Tuning a nanobody against a Parabacteroides toxin

The target is a RelE/ParE family toxin from a type II toxin-antitoxin system of Parabacteroides, possibly just one domain of it. The binder is a nanobody, and both chains are numbered sequentially. Every structure and binding outcome here is computed; nothing is measured.

Target sequence: MVTHLDWSAKARRNLNQIFVYYKKKSGQAAVRLFNKILDEAETLLIFPEAGKIEPLGEDMQICYRSLVIEKHFKLIYYSKNDAIRIVAIWDCRRNPSSFKQFVGK

Starting design: QVQLVESGGGLVQSGDSLRLSCTASGRTSGINSTGWYRQAPGKRRELVADIYKGGIIFYADSVKGRFTISRDNTKDTVYLQMNSLKPEDTAVYYCNAVDYKDEDVYWGKGTQVTVSS

Predicted structure:
């Protein structure tokens, strides 16, 4: 049974970068998206396979799953023991060829 | 590299006033905005007020006319004067600071405000 979320340093950095980007436009937009990301991540405590197997990571050693947030962000994660490890928040508008390096770092 | 310490929370009655303080320490010269957010039990964090470098101020509609944000640059302190408090204002209030260039976001640990009827 999944009991908690484990946010990687990279995922926390990605969340900060997104927050700053939207804060330049509107603090309300920033906090709304921040809350949306947290809410979507929390659904994984109940439904750990809610995200699709990520096609860009299928030949990697870890089986990554992704949840789409607000059309163009993906929460990249995998299940390990009793936790969901959130490894990154990926912007789908980026070049797909950089996915493996982004997630692996 | 920046630490934020909130103070001034407490238990008050409807109609009372409180003044919250957020003191920043560390490399504060890079901060572009400081603001107050709040989170009531069972609810999501919401923006209350922002003050930006250059003096532009934003208030949420729910607090306009009742709350005033201000800054004392000599003390690296941002204040939230909260007048005419209502039970709906009950929440943990968090200070937030944002550095646009370095893409750093800082949060304080929060201070509880409880407004009884």
């Amino acid at each position: 049974m999944v009991t908690h979320l484990d946010w990687s340093a990279k995922a926390r950095r990605n969340l900060n970068q997104i927050f700053v980007y939207y804060k330049k436009k509107s603090g309300q937009a920033a906090v709304r998206l921040f809350n949306k990301i947290l809410d979507e991540a929390e659904t994984l405590l109940i439904f750990p396979e809610a995200g699709k197997i990520e096609p860009l990571g299928e030949d990697m050693q870890i089986c990554y799953r992704s949840l789409v947030i607000e059309k163009h962000f993906k929460l990249i994660y995998y299940s390990k023991n009793d936790a969901i490890r959130i490894v990154a928040i990926w912007d789908c508008r980026r070049n797909p060829s950089s996915f493996k390096q982004f997630v692996g770092k | 590299q920046v630490q934020l310490v909130e103070s001034g929370g407490g238990l008050v009655q409807s109609g009372d006033s409180l003044r919250l303080s957020c003191t920043a320490s560390g490399r504060t010269s890079g901060i572009n905005s400081t603001g107050w957010y709040r989170q009531a039990p069972g609810k999501r964090r919401e923006l209350v007020a922002d003050i930006y470098k250059g003096g532009i101020i934003f208030y949420a509609d729910s607090v306009k006319g009742r709350f005033t944000i201000s800054r004392d640059n000599t003390k690296d302190t941002v204040y939230l004067q909260m007048n005419s408090l209502k039970p709906e204002d009950t929440a943990v209030y968090y200070c937030n600071a944002v550095d646009y260039k370095d893409e750093d976001v800082y949060w304080g640990k929060g201070t509880q405000v409880t407004v009884s009827s």

The nanobody starts out lying along a helical face of the toxin. In its CDR3 loop, Asp102, Glu103 and Asp104 engage the toxin's Arg13, and Glu103 also reaches Gln17. Val98, Val105 and framework Trp107 cover the toxin's Asn16, Phe19 and Val20, while Tyr100 rests on Lys24. The binder's Tyr37, Asp50, Tyr52 and Asn96 surround the toxin's Lys23. Farther along, framework residues and CDR2's Phe58 meet the target between Gly27 and Asp39.

Each candidate mutates the parent sequence, meaning the best design so far, which stays in place unless a replacement is stated. Mutations are always in the binder and come in groups, so explanations are inferences.

Candidate 1. What happens in CDR3 on changing asparagine 96 to glycine, valine 98 to methionine and tyrosine 100 to proline? Prediction: a large loss. No reliable complex emerges. Glycine cannot supply Asn96's hydrogen bond to the target's Lys23, and proline may bend the loop away from Lys24.

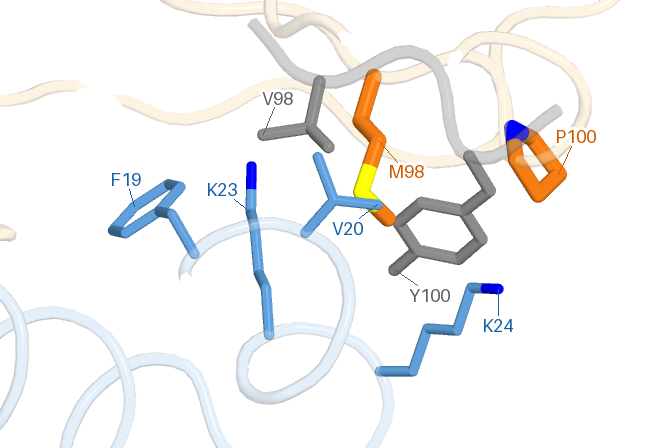
Valine 98 to methionine and tyrosine 100 to proline, with old side chains gray, new ones orange, and the target's Phe19, Val20, Lys23 and Lys24 blue. These views use one predicted model apiece and draw its polar contacts as dashes; the description keeps to bonds found in a majority of the models.

Candidate 2. What about tyrosine 52 to serine in CDR2, with asparagine 96 to tryptophan and tyrosine 100 to phenylalanine? Prediction: a much poorer predicted binder. Its placement is uncertain. Positions 52 and 96 both touch the target's Lys23 in the parent, and tryptophan may crowd that space.

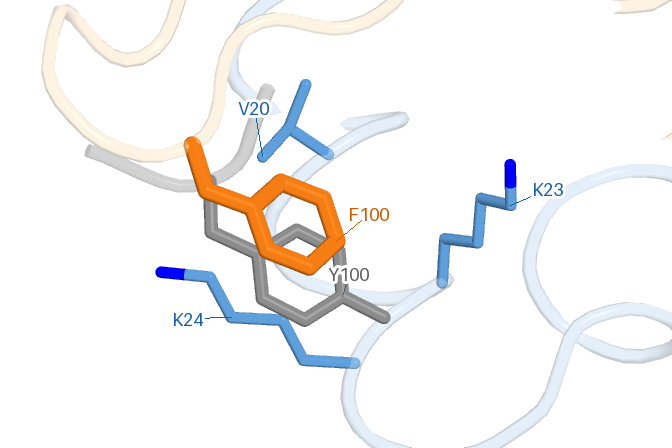
Tyrosine 100 to phenylalanine, near the target's Val20, Lys23 and Lys24.

Candidate 3. How do aspartate 50 to glycine in CDR2, tyrosine 100 to tryptophan and aspartate 104 to glutamate fare? Prediction: they come out far behind, with no dependable binding position. Glutamate keeps the charge facing the target's Arg13, but glycine removes Asp50's salt bridge to Lys23, a plausible cost.

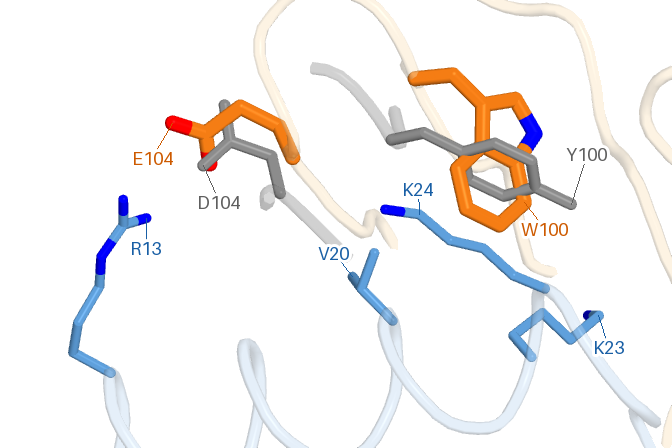
Tyrosine 100 to tryptophan and aspartate 104 to glutamate, overlaid on the parent's pose by the target's Arg13, Val20, Lys23 and Lys24.

Candidate 4. Suppose CDR3 takes aspartate 99 to isoleucine, tyrosine 100 to valine and glutamate 103 to aspartate? Prediction: binding is expected to weaken. The docking is too uncertain to read, though the shorter residues may fall short of the target's Lys24 and Gln17.

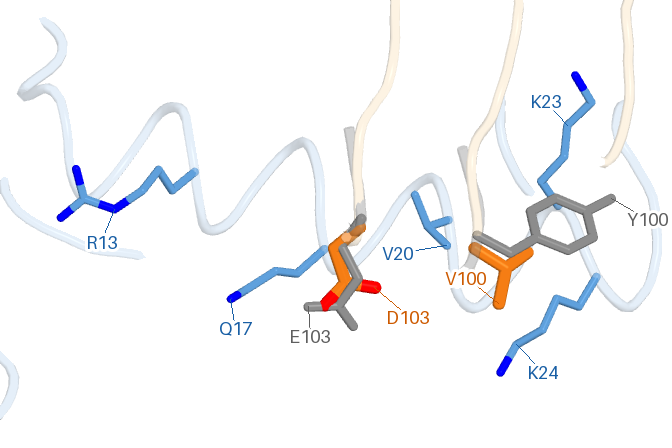
Glutamate 103 to aspartate and tyrosine 100 to valine, near the target's Arg13, Gln17, Val20, Lys23 and Lys24.

Candidate 5. What follows from tyrosine 52 to lysine, aspartate 104 to glutamine and valine 105 to glycine? Prediction: a loss. Lys52 only grazes the target's Lys23, whose charge it shares. Neutral Gln104 gives up the salt bridge to Arg13, and Gly105 has no side chain to lay against Phe19.

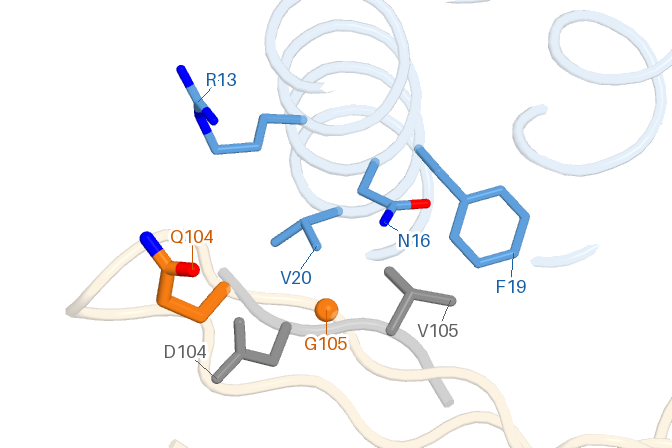
Valine 105 to glycine and aspartate 104 to glutamine, near the target's Arg13, Asn16, Phe19 and Val20.

Candidate 6. And tyrosine 52 to alanine, phenylalanine 58 to glycine and valine 105 to proline? Prediction: essentially no change. The CDR2 rings no longer cover the target's Lys23 and Gln28. Perhaps in compensation, Pro105 adds Val20 to its contacts with Asn16 and Phe19, and CDR1's Ser33 hydrogen-bonds to Lys23.

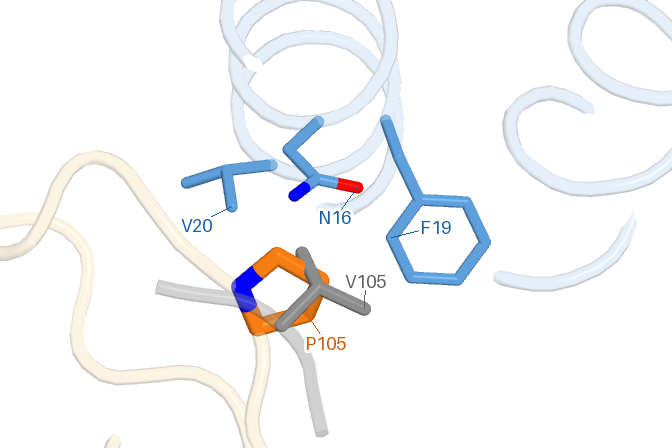
Valine 105 to proline, near the target's Asn16, Phe19 and Val20.

Candidate 7. What comes of tyrosine 52 to glutamate, lysine 53 to arginine and aspartate 104 to tryptophan? Prediction: a large gain, making this the parent sequence. Glu52 replaces ring packing with a salt bridge to the target's Lys23, which trades hydrogen bonds from Tyr37 and Asn96 for one from Ser33. Trp104 exchanges a salt bridge for broad packing against Arg13 and Asn16, and Val105's backbone bonds to Asn16. Arg53 makes no lasting contact, so the other mutations are likelier contributors.

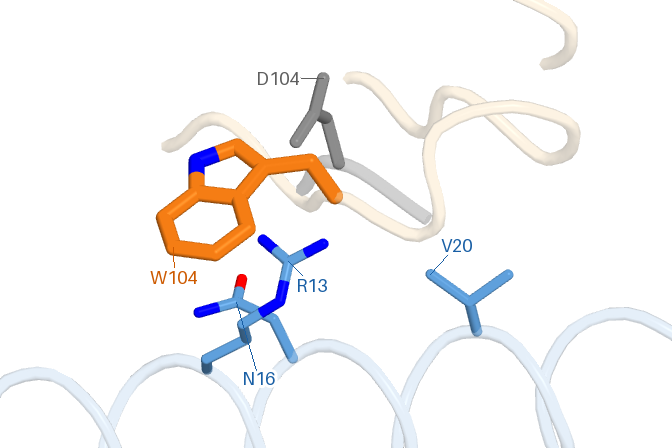
Aspartate 104 to tryptophan, near the target's Arg13, Asn16 and Val20.

Candidate 8. How does CDR2 respond to glycine 54 to aspartate, isoleucine 57 to threonine and phenylalanine 58 to asparagine? Prediction: a better predicted binder, which becomes the parent sequence. None of these more polar residues holds the target steadily, and Phe58's packing against Gln28 disappears. The contacts do not explain the gain.

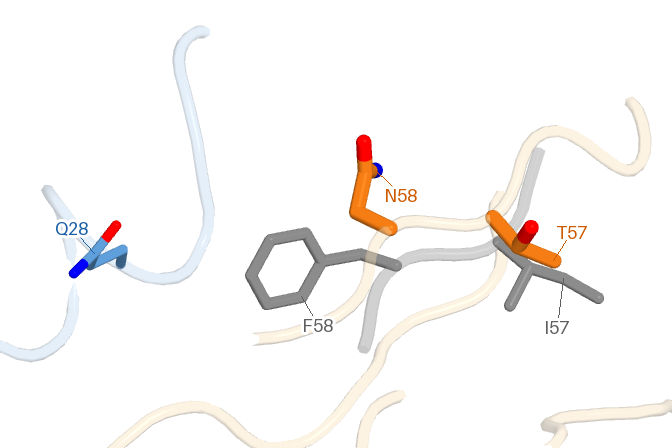
Phenylalanine 58 to asparagine and isoleucine 57 to threonine, with the target's Gln28.

Candidate 9. What of serine 33 to threonine, tyrosine 100 to phenylalanine and glutamate 103 to aspartate? Prediction: these conservative mutations are expected to weaken binding sharply. Thr33 leans on the target's Lys23 without hydrogen bonding, and Glu52's salt bridge goes. Asp103 leaves Gln17 for Lys24. Phe100 packs more widely, apparently without making up the difference.

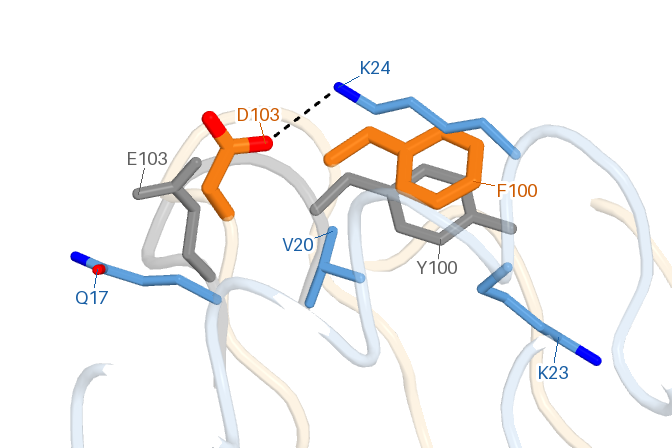
Tyrosine 100 to phenylalanine and glutamate 103 to aspartate, near the target's Gln17, Val20, Lys23 and Lys24.

Candidate 10. Where do asparagine 96 to leucine, tryptophan 104 to isoleucine and valine 105 to asparagine lead? Prediction: to a large loss. Leu96 reaches the target's Phe19, but Ile104 leaves Arg13 and Asn16. Polar Asn105 bonds to Asn16, while both it and Trp107 lose Phe19, probably leaving that ring less well covered.

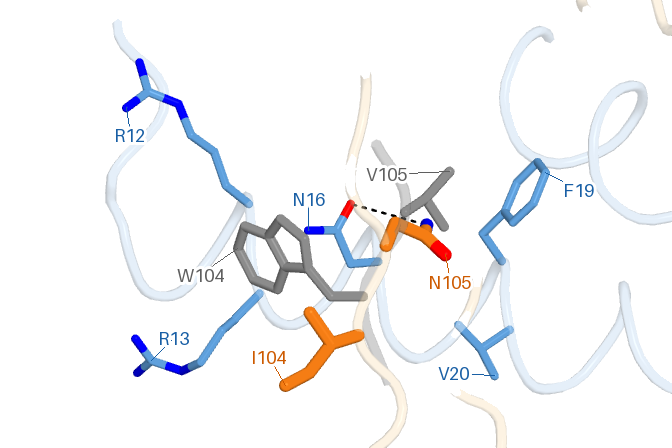
Valine 105 to asparagine and tryptophan 104 to isoleucine, near the target's Arg12, Arg13, Asn16, Phe19 and Val20.

Candidate 11. What if the mutations are threonine 28 to isoleucine in CDR1, glutamate 52 to lysine and tryptophan 104 to aspartate? Prediction: the candidate comes out behind. Asp104 regains its salt bridge to the target's Arg13, but reversing the charge at 52 forfeits the pairing with Lys23. Position 28 stays off the interface.

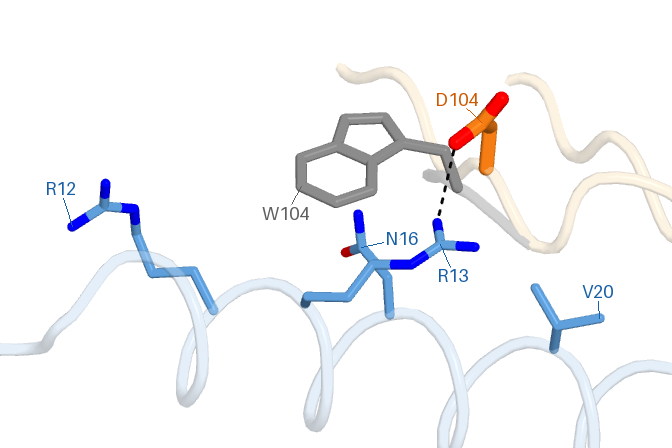
Tryptophan 104 to aspartate, near the target's Arg12, Arg13, Asn16 and Val20.

Candidate 12. How about tyrosine 100 to arginine, lysine 101 to glutamate and tryptophan 104 to glutamate? Prediction: about level with the parent. Arg100's long side chain lies against the target's Val20 and Lys24, Glu101 finds no stable partner, and Glu104 merely brushes Asn16 and Val20. Tryptophan thus seems replaceable in this combination.

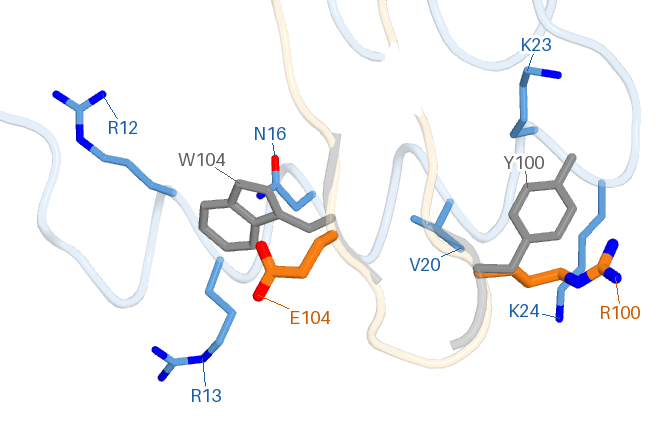
Tryptophan 104 to glutamate and tyrosine 100 to arginine, near the target's Arg12, Arg13, Asn16, Val20, Lys23 and Lys24.

Candidate 13. What results from aspartate 50 to alanine, asparagine 96 to valine and aspartate 99 to lysine? Prediction: a far poorer predicted binder, with no trustworthy placement. Positions 96 and 99 hardly touch the target in the parent, so suspicion falls on losing Asp50's salt bridge to Lys23.

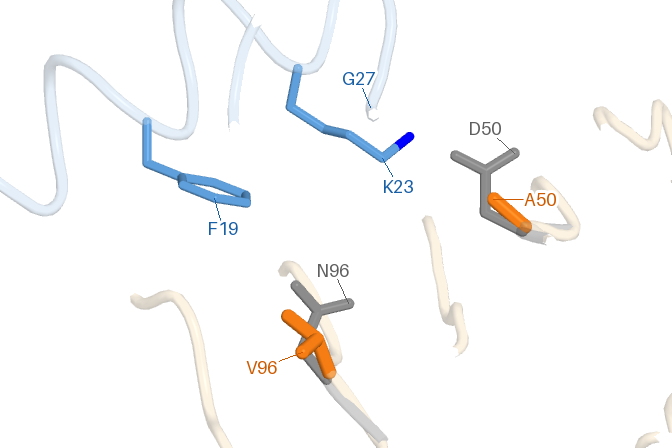
Aspartate 50 to alanine and asparagine 96 to valine, overlaid on the parent's pose by the target's Phe19, Lys23 and Gly27.

Candidate 14. What does CDR3 make of valine 98 to isoleucine, aspartate 99 to tryptophan and valine 105 to leucine? Prediction: a steep loss. Ile98 and Leu105 still pack on the helix, though Leu105 lacks the backbone bond to the target's Asn16. Trp99 finds no steady contact. Tyr100 slips off Lys24 and Glu103 stops packing on Gln17, suggesting a disturbed loop.

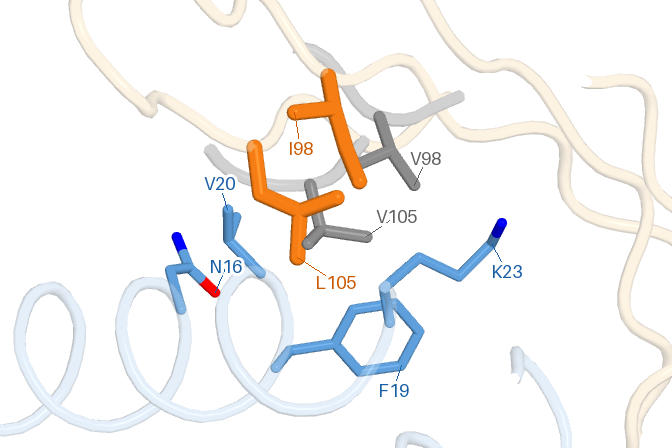
Valine 105 to leucine and valine 98 to isoleucine, near the target's Asn16, Phe19, Val20 and Lys23.

Candidate 15. And aspartate 50 to phenylalanine, asparagine 96 to phenylalanine and tyrosine 100 to threonine? Prediction: far behind the parent. Phe50 touches the target's Phe19, Lys23, Gly27 and Val31 but offers no charge, while Phe96 and Thr100 hold nothing steadily. The nanobody shifts, pulling Tyr37 off Val31, and Arg44 and Arg45 off Asn35.

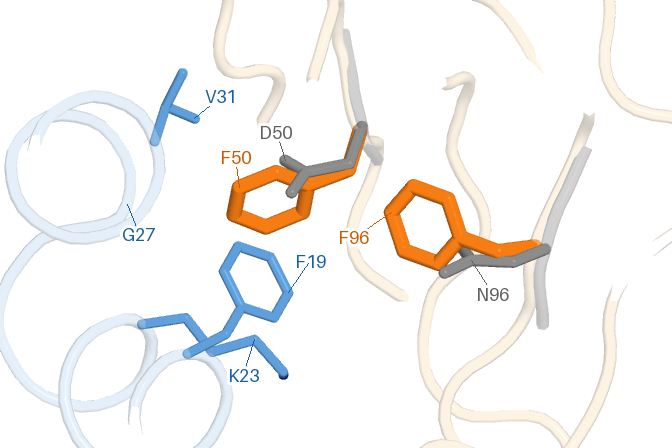
Aspartate 50 and asparagine 96 to phenylalanine, with the old binder overlaid on the new pose by the target's Phe19, Lys23, Gly27 and Val31.

Candidate 16. How do asparagine 96 to leucine, valine 98 to phenylalanine and tryptophan 104 to tyrosine compare? Prediction: they are expected to weaken binding. Leu96 and Phe98 add packing on the target's Phe19, yet Tyr104 loses Arg13 and Val105's backbone bond to Asn16 breaks. Extra hydrophobic contact is apparently not enough.

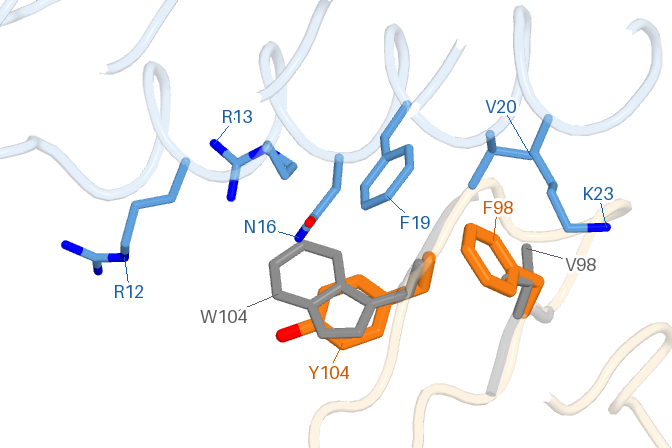
Valine 98 to phenylalanine and tryptophan 104 to tyrosine, near the target's Arg12, Arg13, Asn16, Phe19, Val20 and Lys23.

Candidate 17. Suppose the changes are aspartate 50 to valine, tyrosine 100 to lysine and glutamate 103 to alanine? Prediction: a large loss, without a credible complex. The acidic partners of the target's Lys23 and Gln17 at these positions vanish, and positive charge is added facing an already basic surface.

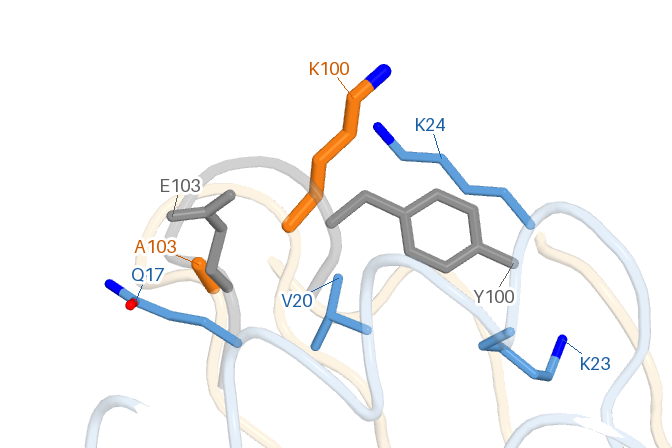
Glutamate 103 to alanine and tyrosine 100 to lysine, near the target's Gln17, Val20, Lys23 and Lys24.

Candidate 18. What about valine 98 to isoleucine, tyrosine 100 to aspartate and glutamate 103 to methionine? Prediction: a poorer predicted binder. Ile98 extends to the target's Phe19, but Asp100 leaves Lys24 despite their opposite charges. Met103 settles on Val20, giving up the hydrogen bond to Gln17.

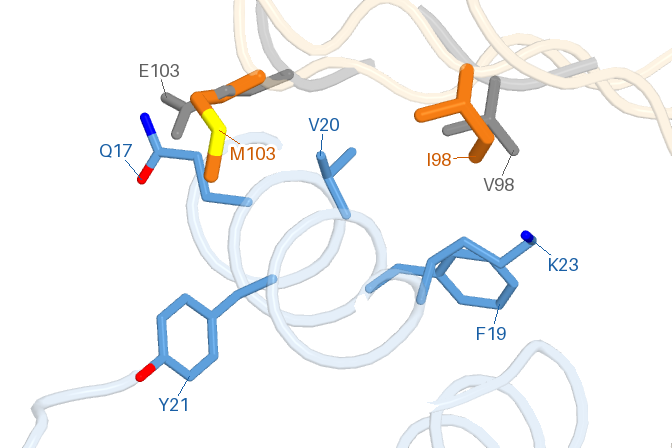
Valine 98 to isoleucine and glutamate 103 to methionine, near the target's Gln17, Phe19, Val20, Tyr21 and Lys23.

Candidate 19. What follows serine 33 to alanine, tyrosine 100 to valine and valine 105 to methionine? Prediction: a loss. Met105 stretches to the target's Phe34, while Val100 trades Lys24 for Val20. Ala33 cannot hydrogen-bond to Lys23, and Glu52's salt bridge goes too, hinting that serine helps position the lysine.

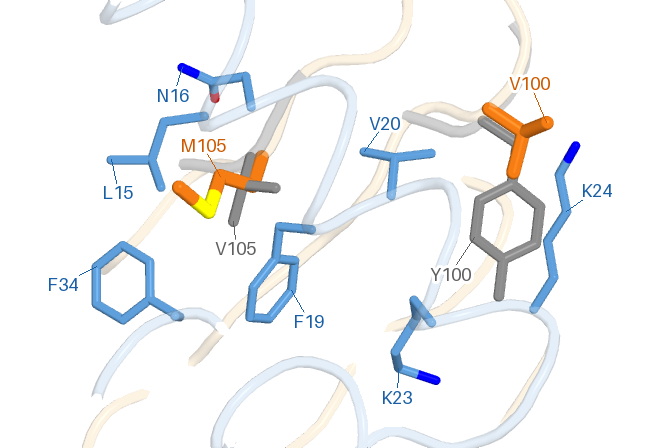
Valine 105 to methionine and tyrosine 100 to valine, near the target's Leu15, Asn16, Phe19, Val20, Lys23, Lys24 and Phe34.

The best design overall is candidate 8, a much better predicted binder than the start, with a confidently modelled interface. It carries Glu52, Arg53, Asp54, Thr57, Asn58 and Trp104.

Final design: QVQLVESGGGLVQSGDSLRLSCTASGRTSGINSTGWYRQAPGKRRELVADIERDGITNYADSVKGRFTISRDNTKDTVYLQMNSLKPEDTAVYYCNAVDYKDEWVYWGKGTQVTVSS

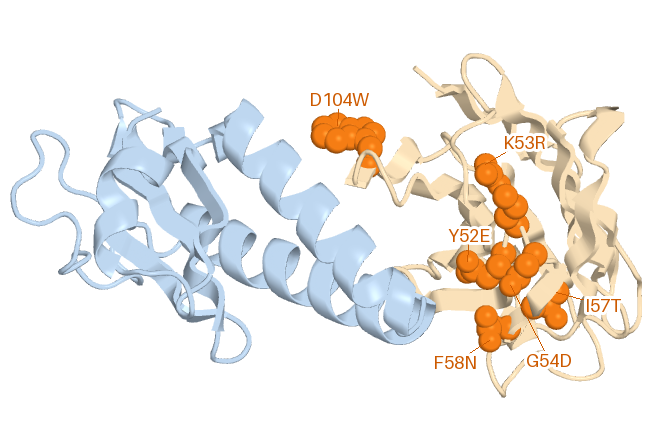
The final complex, with the target pale blue, the binder pale orange and side chains that differ from the start as orange spheres.

The predictions favor an acidic, polar pocket for the target's Lys23, built from the binder's Asp50, Glu52 and Ser33. They also favor compact hydrophobic residues at 98 and 105 over the target's Val20 and Phe19, with Trp107 alongside, and glutamate at 103 to reach Gln17. Tyr100 suits Lys24 and Trp104 suits Arg13 and Asn16, although arginine and glutamate there are tolerated together. Position 58 needs no ring. The framework's Tyr37, Arg45 and Leu47 hold the stretch from Gly27 to Asn35, and Arg44 pairs with Asp39 and Glu42; these positions go untested.

The predictions disfavor removing the charge at 50, placing lysine at 52, enlarging Val98, or replacing Ser33, Asn96 or Glu103, though each is seen only alongside other mutations. On this face, they favor keeping well-placed polar partners over adding hydrophobic bulk.